# Designing a minibinder against a strand of 2'-5' RNA ligase

A phenylalanine sits in a loop of the 2'-5' RNA ligase from Tersicoccus, just where the chain enters a strand. That strand and a neighbouring helix form the site for a 68-residue minibinder.

Target sequence: MAAPAAGSLGVVITVPGPLAAQLHQWRASFGEPASGLVPPHVTILTHGLAGDDDPAMTAVAAVATRVEPFTVVLRGAGSFLPRSPVVYLRLTAGARECVELHEGILAAGIGSAAVFPYHPHVTLAQGVDQQALDEALIRFAGFAATFPARALGVFRAGETAWEQVGEVPLGG

Starting binder sequence: GIRVAYMKYPASMDLDEVLERATETAERILRELNRRAKNGYWELPVIIAEPSEDGKHILVTAFFEEVN

Backbone model:
């Protein structure tokens, strides 16, 4: 999978510190190189925009005010195989809100709809061999976690890492 | 500051029930932490549930963070 172009904008829900630290360690244990370059998150939208951030940020903030803070529940693992060698944690709560945010930002003219339906998730293992993907699926079949989503994080892809350029609260 | 609470449930217990009970316990702890707080308040950002290594329990960890 190609890295996103420098200047791409990512709108995410950031996983809170204690769970993010655990996810970082788990990704490293499966053999993922550079697992610390992208903080654990749920992607809402990636927008491959060159140019000024202000219109995108304004639109994202407006959409965010329409969705109240919500609880995310992660439960169990799935995979995007055979299409993509990624194992992820499933959202069993908060997915509807993520979809609403995703669709609202698209409706505001930011980004473009993907070929496949939007599927909110938290990546557990990627960039690793098939044995590691299989282990992740088995290990996390009984896993659960909950955390509140209170804000959207806005990141811009740099040459080597994503840099946070903003944060907008949910609700109003 | 960070504080952590550990809870343990039988592996046979339904995971939804485990999460419900663990959340109720963590919220009681959160209320007590906030009752005693002098400067700022506490939040409950994360609850994690996972099976124990021996398979006999569901281990739950609740994380609390102080906001000044």
């Amino acid at each position: 999978m190609a890295a996103p172009a420098a200047g791409s904008l990512g709108v995410v829900i950031t996983v809170p510190g204690p769970l993010a630290a655990q996810l970082h360690q788990w990704r490293a244990s499966f053999g993922e190189p550079a697992s610390g370059l992208v903080p654990p998150h749920v992607t809402i939208l990636t927008h491959g925009l060159a140019g000024d951030d202000d219109p995108a940020m304004t639109a994202v903030a407006a959409v965010a005010t329409r969705v109240e803070p919500f609880t995310v529940v992660l439960r169990g693992a799935g995979s995007f195989l055979p299409r993509s060698p990624v194992v992820y944690l499933r959202l069993t709560a908060g997915a509807r809100e993520c979809v609403e945010l995703h669709e609202g930002i698209l409706a505001a003219g930011i980004g473009s709809a993907a070929v496949f339906p939007y599927h909110p998730h938290v990546t557990l293992a990627q960039g690793v061999d098939q044995q590691a993907l299989d282990e992740a699926l088995i290990r996390f079949a009984g896993f659960a976690a909950t955390f509140p989503a209170r804000a959207l994080g806005v990141f811009r892809a740099g040459e080597t890492a994503w840099e946070q350029v903003g944060e907008v609260p949910l609700g109003g | 500051g960070i504080r952590v609470a550990y809870m343990k449930y039988p592996a046979s217990m339904d995971l939804d029930e485990v999460l419900e009970r663990a959340t109720e316990t963590a919220e009681r702890i959160l209320r007590e932490l906030n009752r005693r707080a002098k400067n700022g308040y506490w939040e409950l950002p994360v609850i994690i549930a996972e099976p124990s290594e021996d398979g006999k329990h569901i281990l739950v960890t609740a994380f609390f963070e102080e906001v000044n």

The structures here, and every verdict on whether a change helps, harms or preserves binding, come from computation rather than measurement.

In the starting model, the binder's second strand pairs with the target's, with backbone hydrogen bonds from binder I47 and A49 to target T146 and A144, respectively. The binder's first helix and third strand add contacts around this seam. Each step changes the parent sequence, meaning the best binder so far.

## The paired strand and the first helix

Step 1. Binder P51, on the second strand, only grazes target G142. What does P51Y do?

Prediction: Binding weakens. Tyrosine makes the same marginal contact, so the interface offers little explanation, even though binder V46 gains contact with target F147.

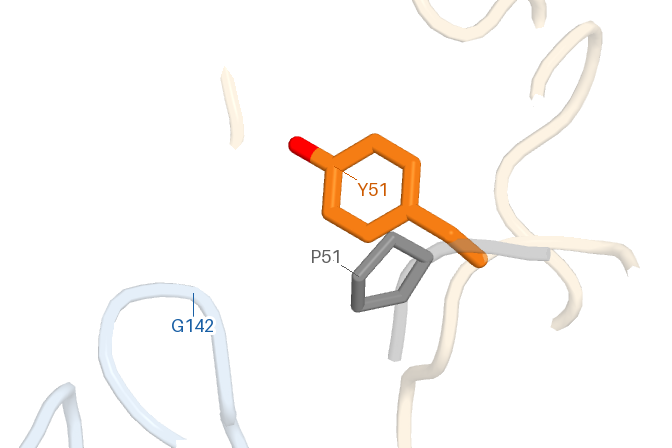
P51Y beside target G142, with the old side chain in gray, the new one in orange and the target in blue. Throughout, dashed lines are the polar contacts of just the one model drawn; the discussion ignores those that don't recur across predictions.

Step 2. Binder L15, in the first helix, rests against target R75 and A144, while binder V46, on the second strand, meets target P16, P18 and L19. How does L15E/V46Y fare?

Prediction: The pair is expected to reduce affinity sharply, and no reliable binding arrangement emerges. Either a charge at a packing position or a large ring in valine's place could be responsible.

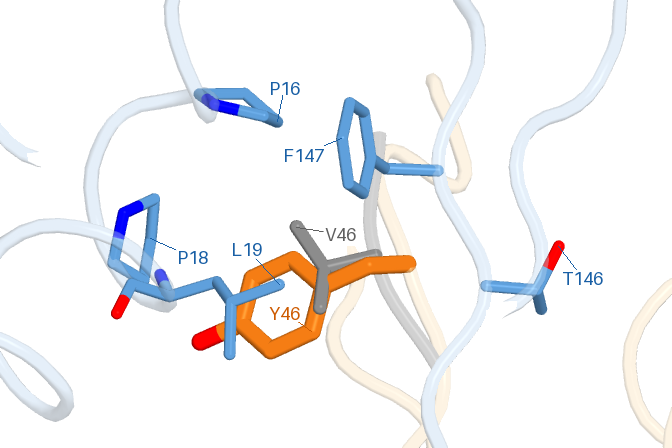
V46Y with target P16, P18, L19, T146 and F147.

Step 3. Binder I47 shares a backbone hydrogen bond with target T146. What happens with I47F?

Prediction: The design binds far worse and cannot be placed with confidence. Phenylalanine has the same backbone groups, so its bulky ring may be disturbing the fit around the paired strands.

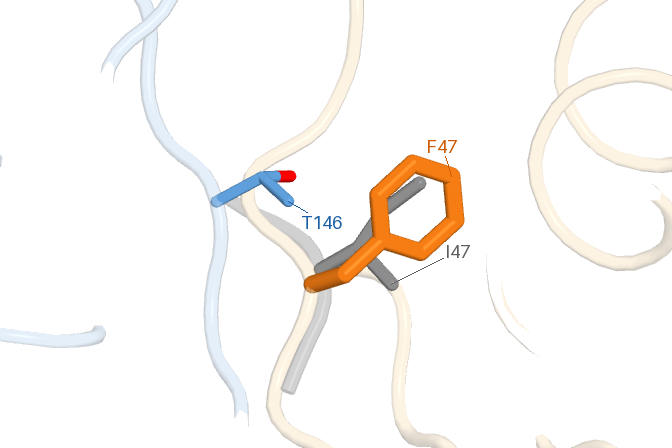
I47F next to target T146.

Step 4. What about I47H, a smaller, polar ring at the same position opposite target T146?

Prediction: This too greatly weakens binding, leaving the placement uncertain. Similar results from polar and nonpolar rings suggest a problem of shape.

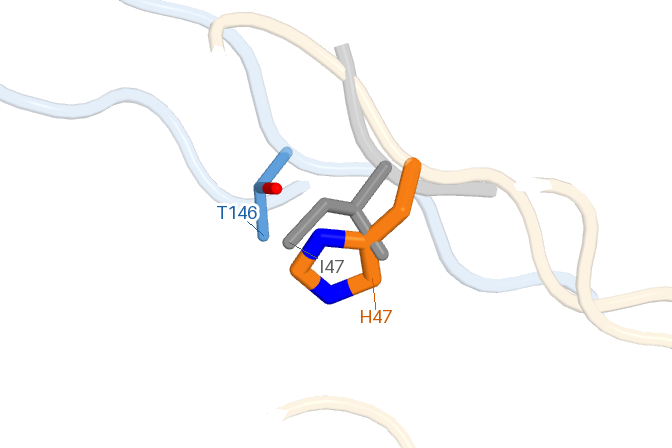
I47H next to target T146.

Step 5. Binder I47 pairs with target T146, and binder A49 both pairs with and leans on target A144. What follows from I47L/A49I?

Prediction: The variant is inferior by the score. The backbone bonds survive, and binder L44 and V46 gain target P148 and F147, respectively. However, binder L19 loses target A144 and binder I48 loses target F143. The packing seems to shift along the strand, though neither change can be singled out.

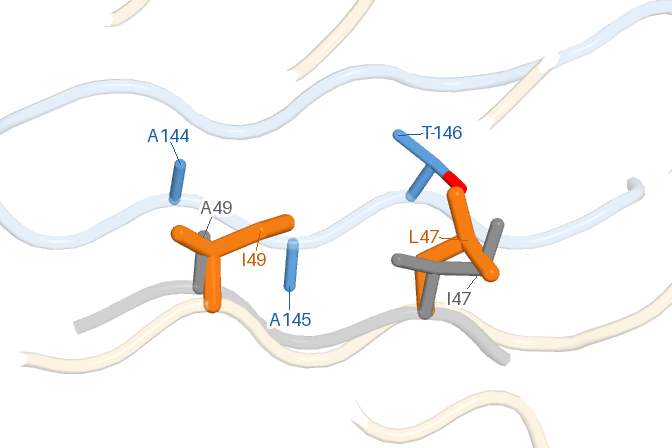
I47L and A49I with target A144, A145 and T146.

Step 6. Binder R28, in the first helix, has no consistent contact with the target. Does R28K matter?

Prediction: Binding is essentially unchanged. Lysine keeps the positive charge and likewise finds no lasting partner. The parent sequence retains arginine.

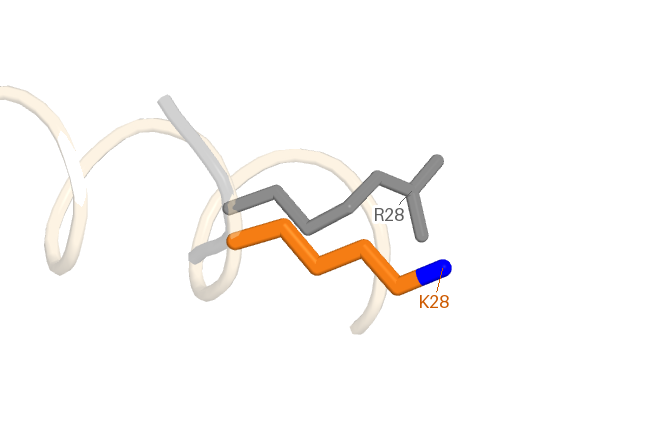
R28K, with no target residue near enough to draw.

## Packing around the seam

Step 7. Binder F63 reaches from the third strand to target P18. What is the effect of F63L?

Prediction: The design binds more weakly, with no dependable model of the complex. Aromatic faces often stack well against proline, and leucine may be a poorer partner for lack of one.

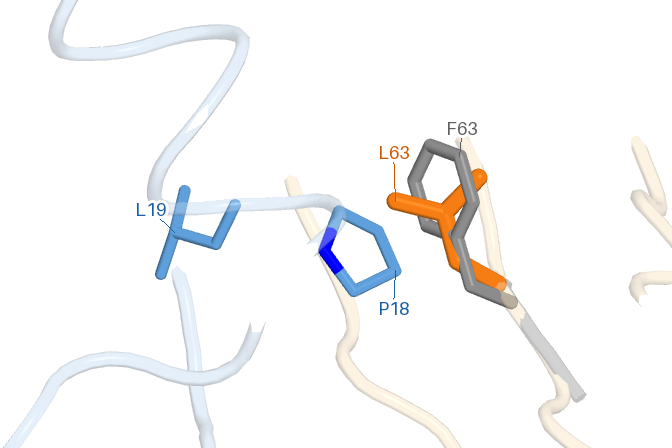
F63L near target P18 and L19.

Step 8. Binder L15 covers target R75 and A144, and binder I48, on the paired strand, nestles against target L19 and F143. How does L15A/I48L compare?

Prediction: It is far inferior by the score, and its position on the target is unresolved. Alanine removes nonpolar surface while leucine moves a branch point, and either or both may contribute.

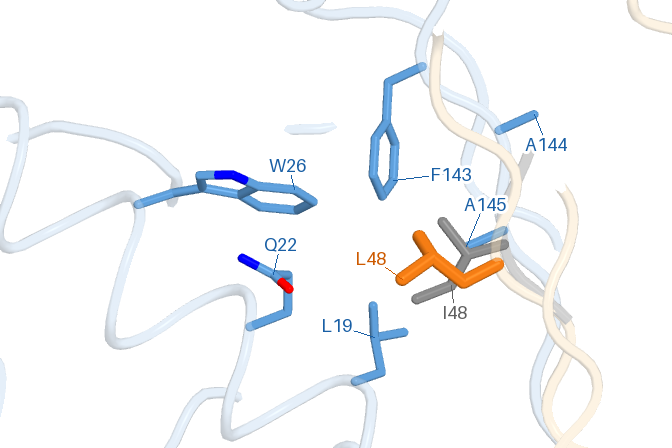
I48L among target L19, Q22, W26 and F143.

Step 9. What if L15V/I47V shortens both the binder leucine against target R75 and A144 and the isoleucine paired with target T146?

Prediction: Affinity falls, and the new contacts cannot be read reliably. Both side chains stay nonpolar but lose a carbon, hinting that size or shape matters at one position at least.

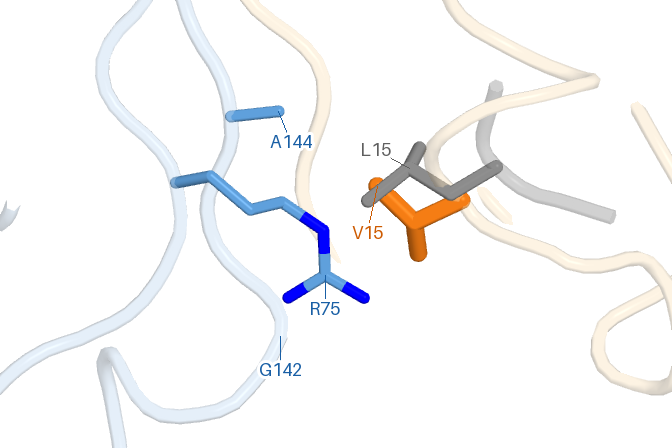
L15V with target R75, G142 and A144.

Step 10. How does L15R alone affect the binder's contact with target R75 and A144?

Prediction: The change weakens binding and yields no trustworthy placement. Putting a positive charge beside target R75, in place of a compact nonpolar group, is a plausible cause.

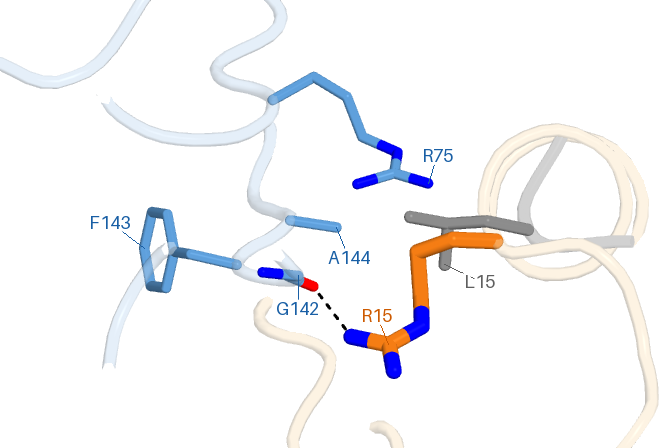
L15R with target R75, G142, F143 and A144.

## Facing the target's loop and helix

Step 11. Binder E50, on the second strand, brushes target W26, R139 and G142, while binder F63 lies against target P18. What comes of E50Q/F63Y?

Prediction: The design binds more tightly and replaces the starting design as the parent sequence. Binder Q50 lightly touches target W26, G142 and F143, and binder Y63 keeps a ring on target P18. These similar contacts do not explain the gain or show which change supplies it.

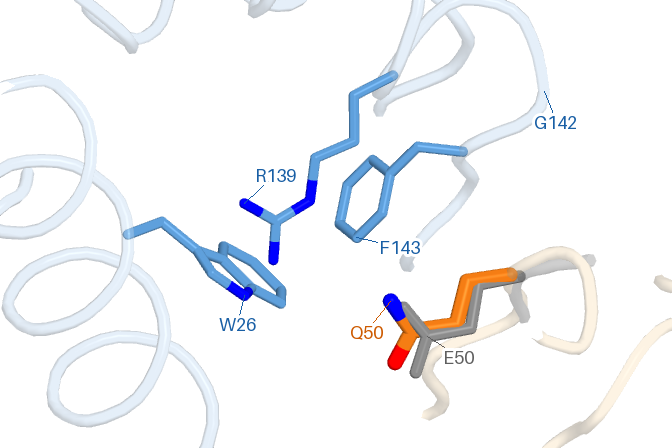
E50Q with target W26, R139, G142 and F143.

Step 12. In this parent sequence, binder P51 sits against target G142. What does P51A do?

Prediction: Alanine is expected to reduce affinity, and it makes no persistent target contact. Since tyrosine also fares worse here, proline's particular shape or its restraint on the backbone may be what counts.

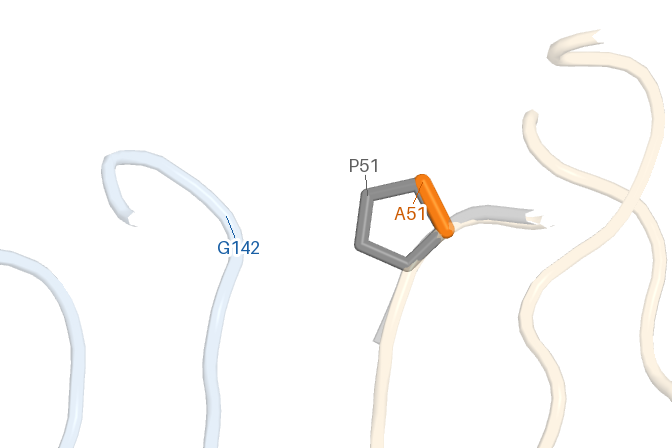
P51A beside target G142.

Step 13. Binder P45, earlier in the same strand, only skims target P16, T146, F147 and P148. How does P45M fare?

Prediction: Binding strengthens greatly, and the change joins the parent sequence. Methionine reaches target P18, binder V46 adds contact with target F147, and binder I47 now packs against target T146. A flexible nonpolar chain probably suits this surface, and removing proline may also let the strand lie closer to its partner.

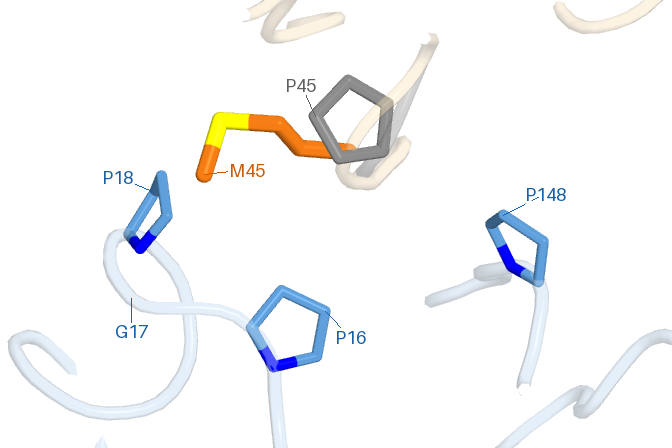
P45M with target P16, G17, P18 and P148.

Step 14. Binder I48 contacts target L19 and F143. What does I48L do without an accompanying change?

Prediction: The design binds worse. Leucine keeps target L19 but trades target F143 for A145, while binder Q50 picks up target F143. The two side chains are isomers, so the loss probably reflects shape or isoleucine's greater preference for strands.

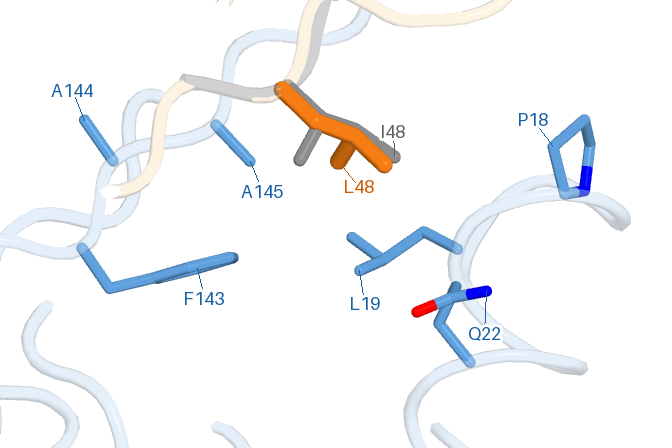
I48L with target L19, F143 and A145.

## Around the target's arginines

Step 15. Binder L15 touches target R75 and A144, and binder P51 touches target G142. What is the result of L15K/P51H?

Prediction: The pair is inferior by the score. Lysine stays against target R75 and hydrogen-bonds to the backbone of target G142, but gives up A144. Histidine only grazes target G142, while binder Q50 gains packing with target W26 and F143. The new contacts apparently fail to replace what leucine, proline or both provide.

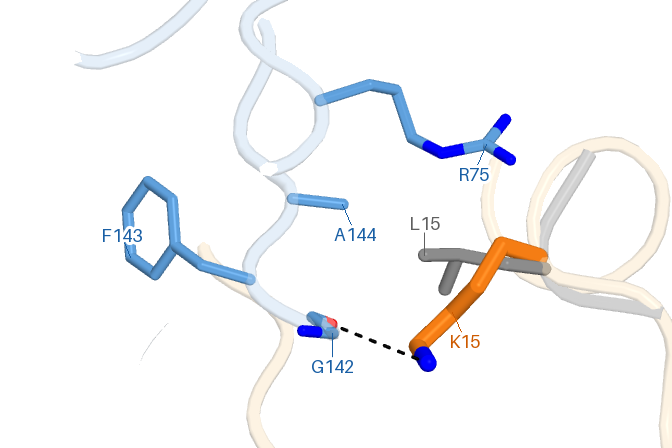
L15K with target R75, G142, F143 and A144.

Step 16. The binder's own L19, in the first helix, rests on target A144. What happens with L19E?

Prediction: Binding weakens. Glutamate forms a salt bridge with target R75 and contacts target V73, but binder L15 loses its packing with target A144, as does binder I47 with target T146. The ion pair may not repay the lost packing and the cost of drawing a charge out of water.

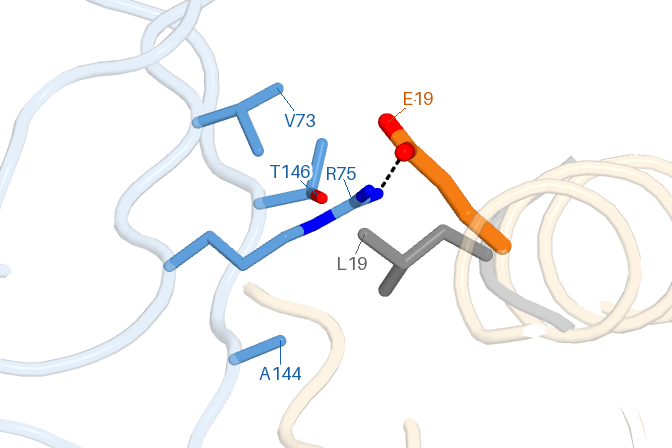
Binder L19E with target V73, R75, A144 and T146.

Step 17. Binder E43, early in the second strand, forms a salt bridge with target R150. What does reversing its charge with E43R do?

Prediction: The change is expected to enhance affinity, and it enters the parent sequence. The new arginine lies against target R150 despite their like charges, and binder L44 gains a backbone hydrogen bond to that residue. Arginines can stack, and such packing plus the added bond may outweigh the repulsion.

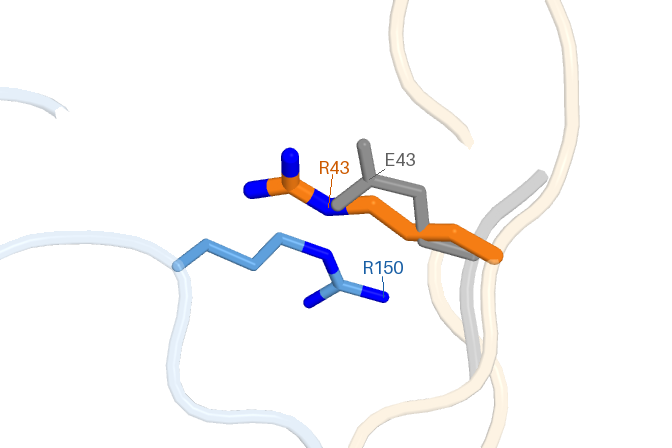
E43R beside target R150.

## The middle of the paired strand

Step 18. Binder I48 still meets target L19 and F143. How does I48L behave with binder R43 in place?

Prediction: Once again the design binds more weakly. Leucine holds target L19 and loses target F143, supporting the idea that isoleucine's shape is better at spanning the two.

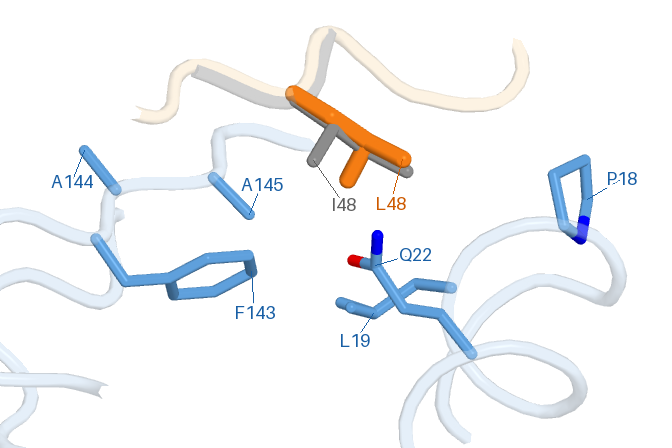
I48L with target P18, L19, Q22 and F143.

Step 19. Binder I47 both hydrogen-bonds to and lies against target T146. What about the unbranched side chain of I47M?

Prediction: Methionine is inferior by the score. It preserves those interactions, but binder L15 loses target A144. Isoleucine's size and shape may help position the binder's helix as well as its strand, consistent with every variant that replaces it faring worse.

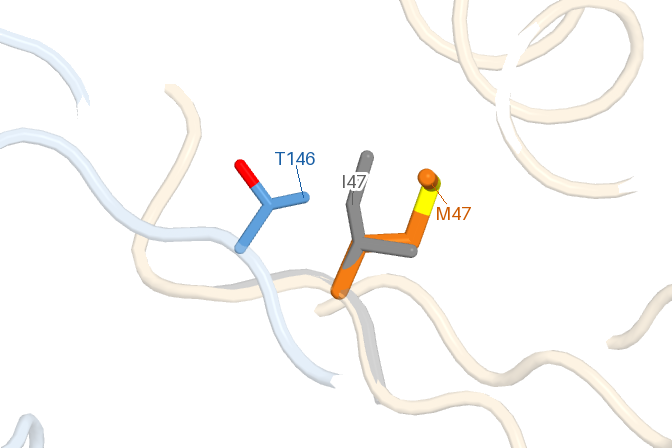
I47M next to target T146.

## The whole interface

The best design carries E43R/P45M/E50Q/F63Y. It is predicted to bind far more tightly than the starting design, with a confidently modelled interface.

Final binder sequence: GIRVAYMKYPASMDLDEVLERATETAERILRELNRRAKNGYWRLMVIIAQPSEDGKHILVTAYFEEVN

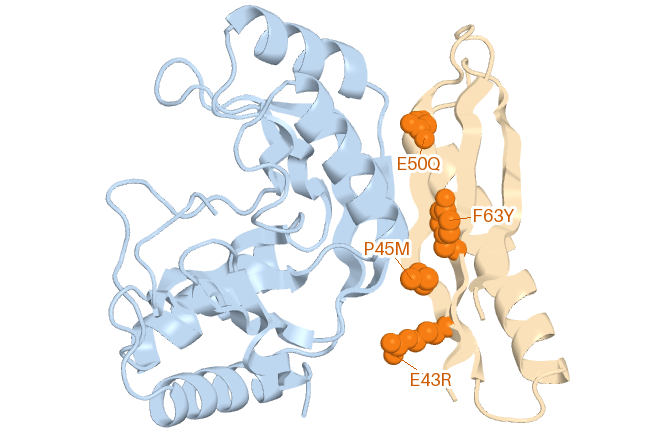
The final complex, with the target in pale blue, the binder in pale orange and the side chains changed by E43R/P45M/E50Q/F63Y as orange spheres.

The predictions favor a binder strand that pairs with target A144 and T146 through the backbones of A49 and I47, surrounded by closely fitting nonpolar side chains. Isoleucine is preferred at binder positions 47 and 48, the latter spanning target L19 and F143. Target P18 is best covered by methionine at binder position 45, valine at 46 and an aromatic ring at 63. Tyrosine there is favored together with Q50, though their separate contributions are unknown.

On the binder's first helix, the predictions favor keeping L15 and L19 over target A144. Binder D16 retains its salt bridge to target R75, but is never varied. Toward the ends of the paired strand, proline is preferred at 51, and arginine over glutamate at 43, opposite target R150.

The models argue against rings or methionine at binder position 47, leucine at 48 or 63, and charged replacements for the two helix leucines. Charge matching alone is a poor guide here: at both binder positions 19 and 43, the residue that makes a salt bridge is predicted to bind worse than the alternative that does not.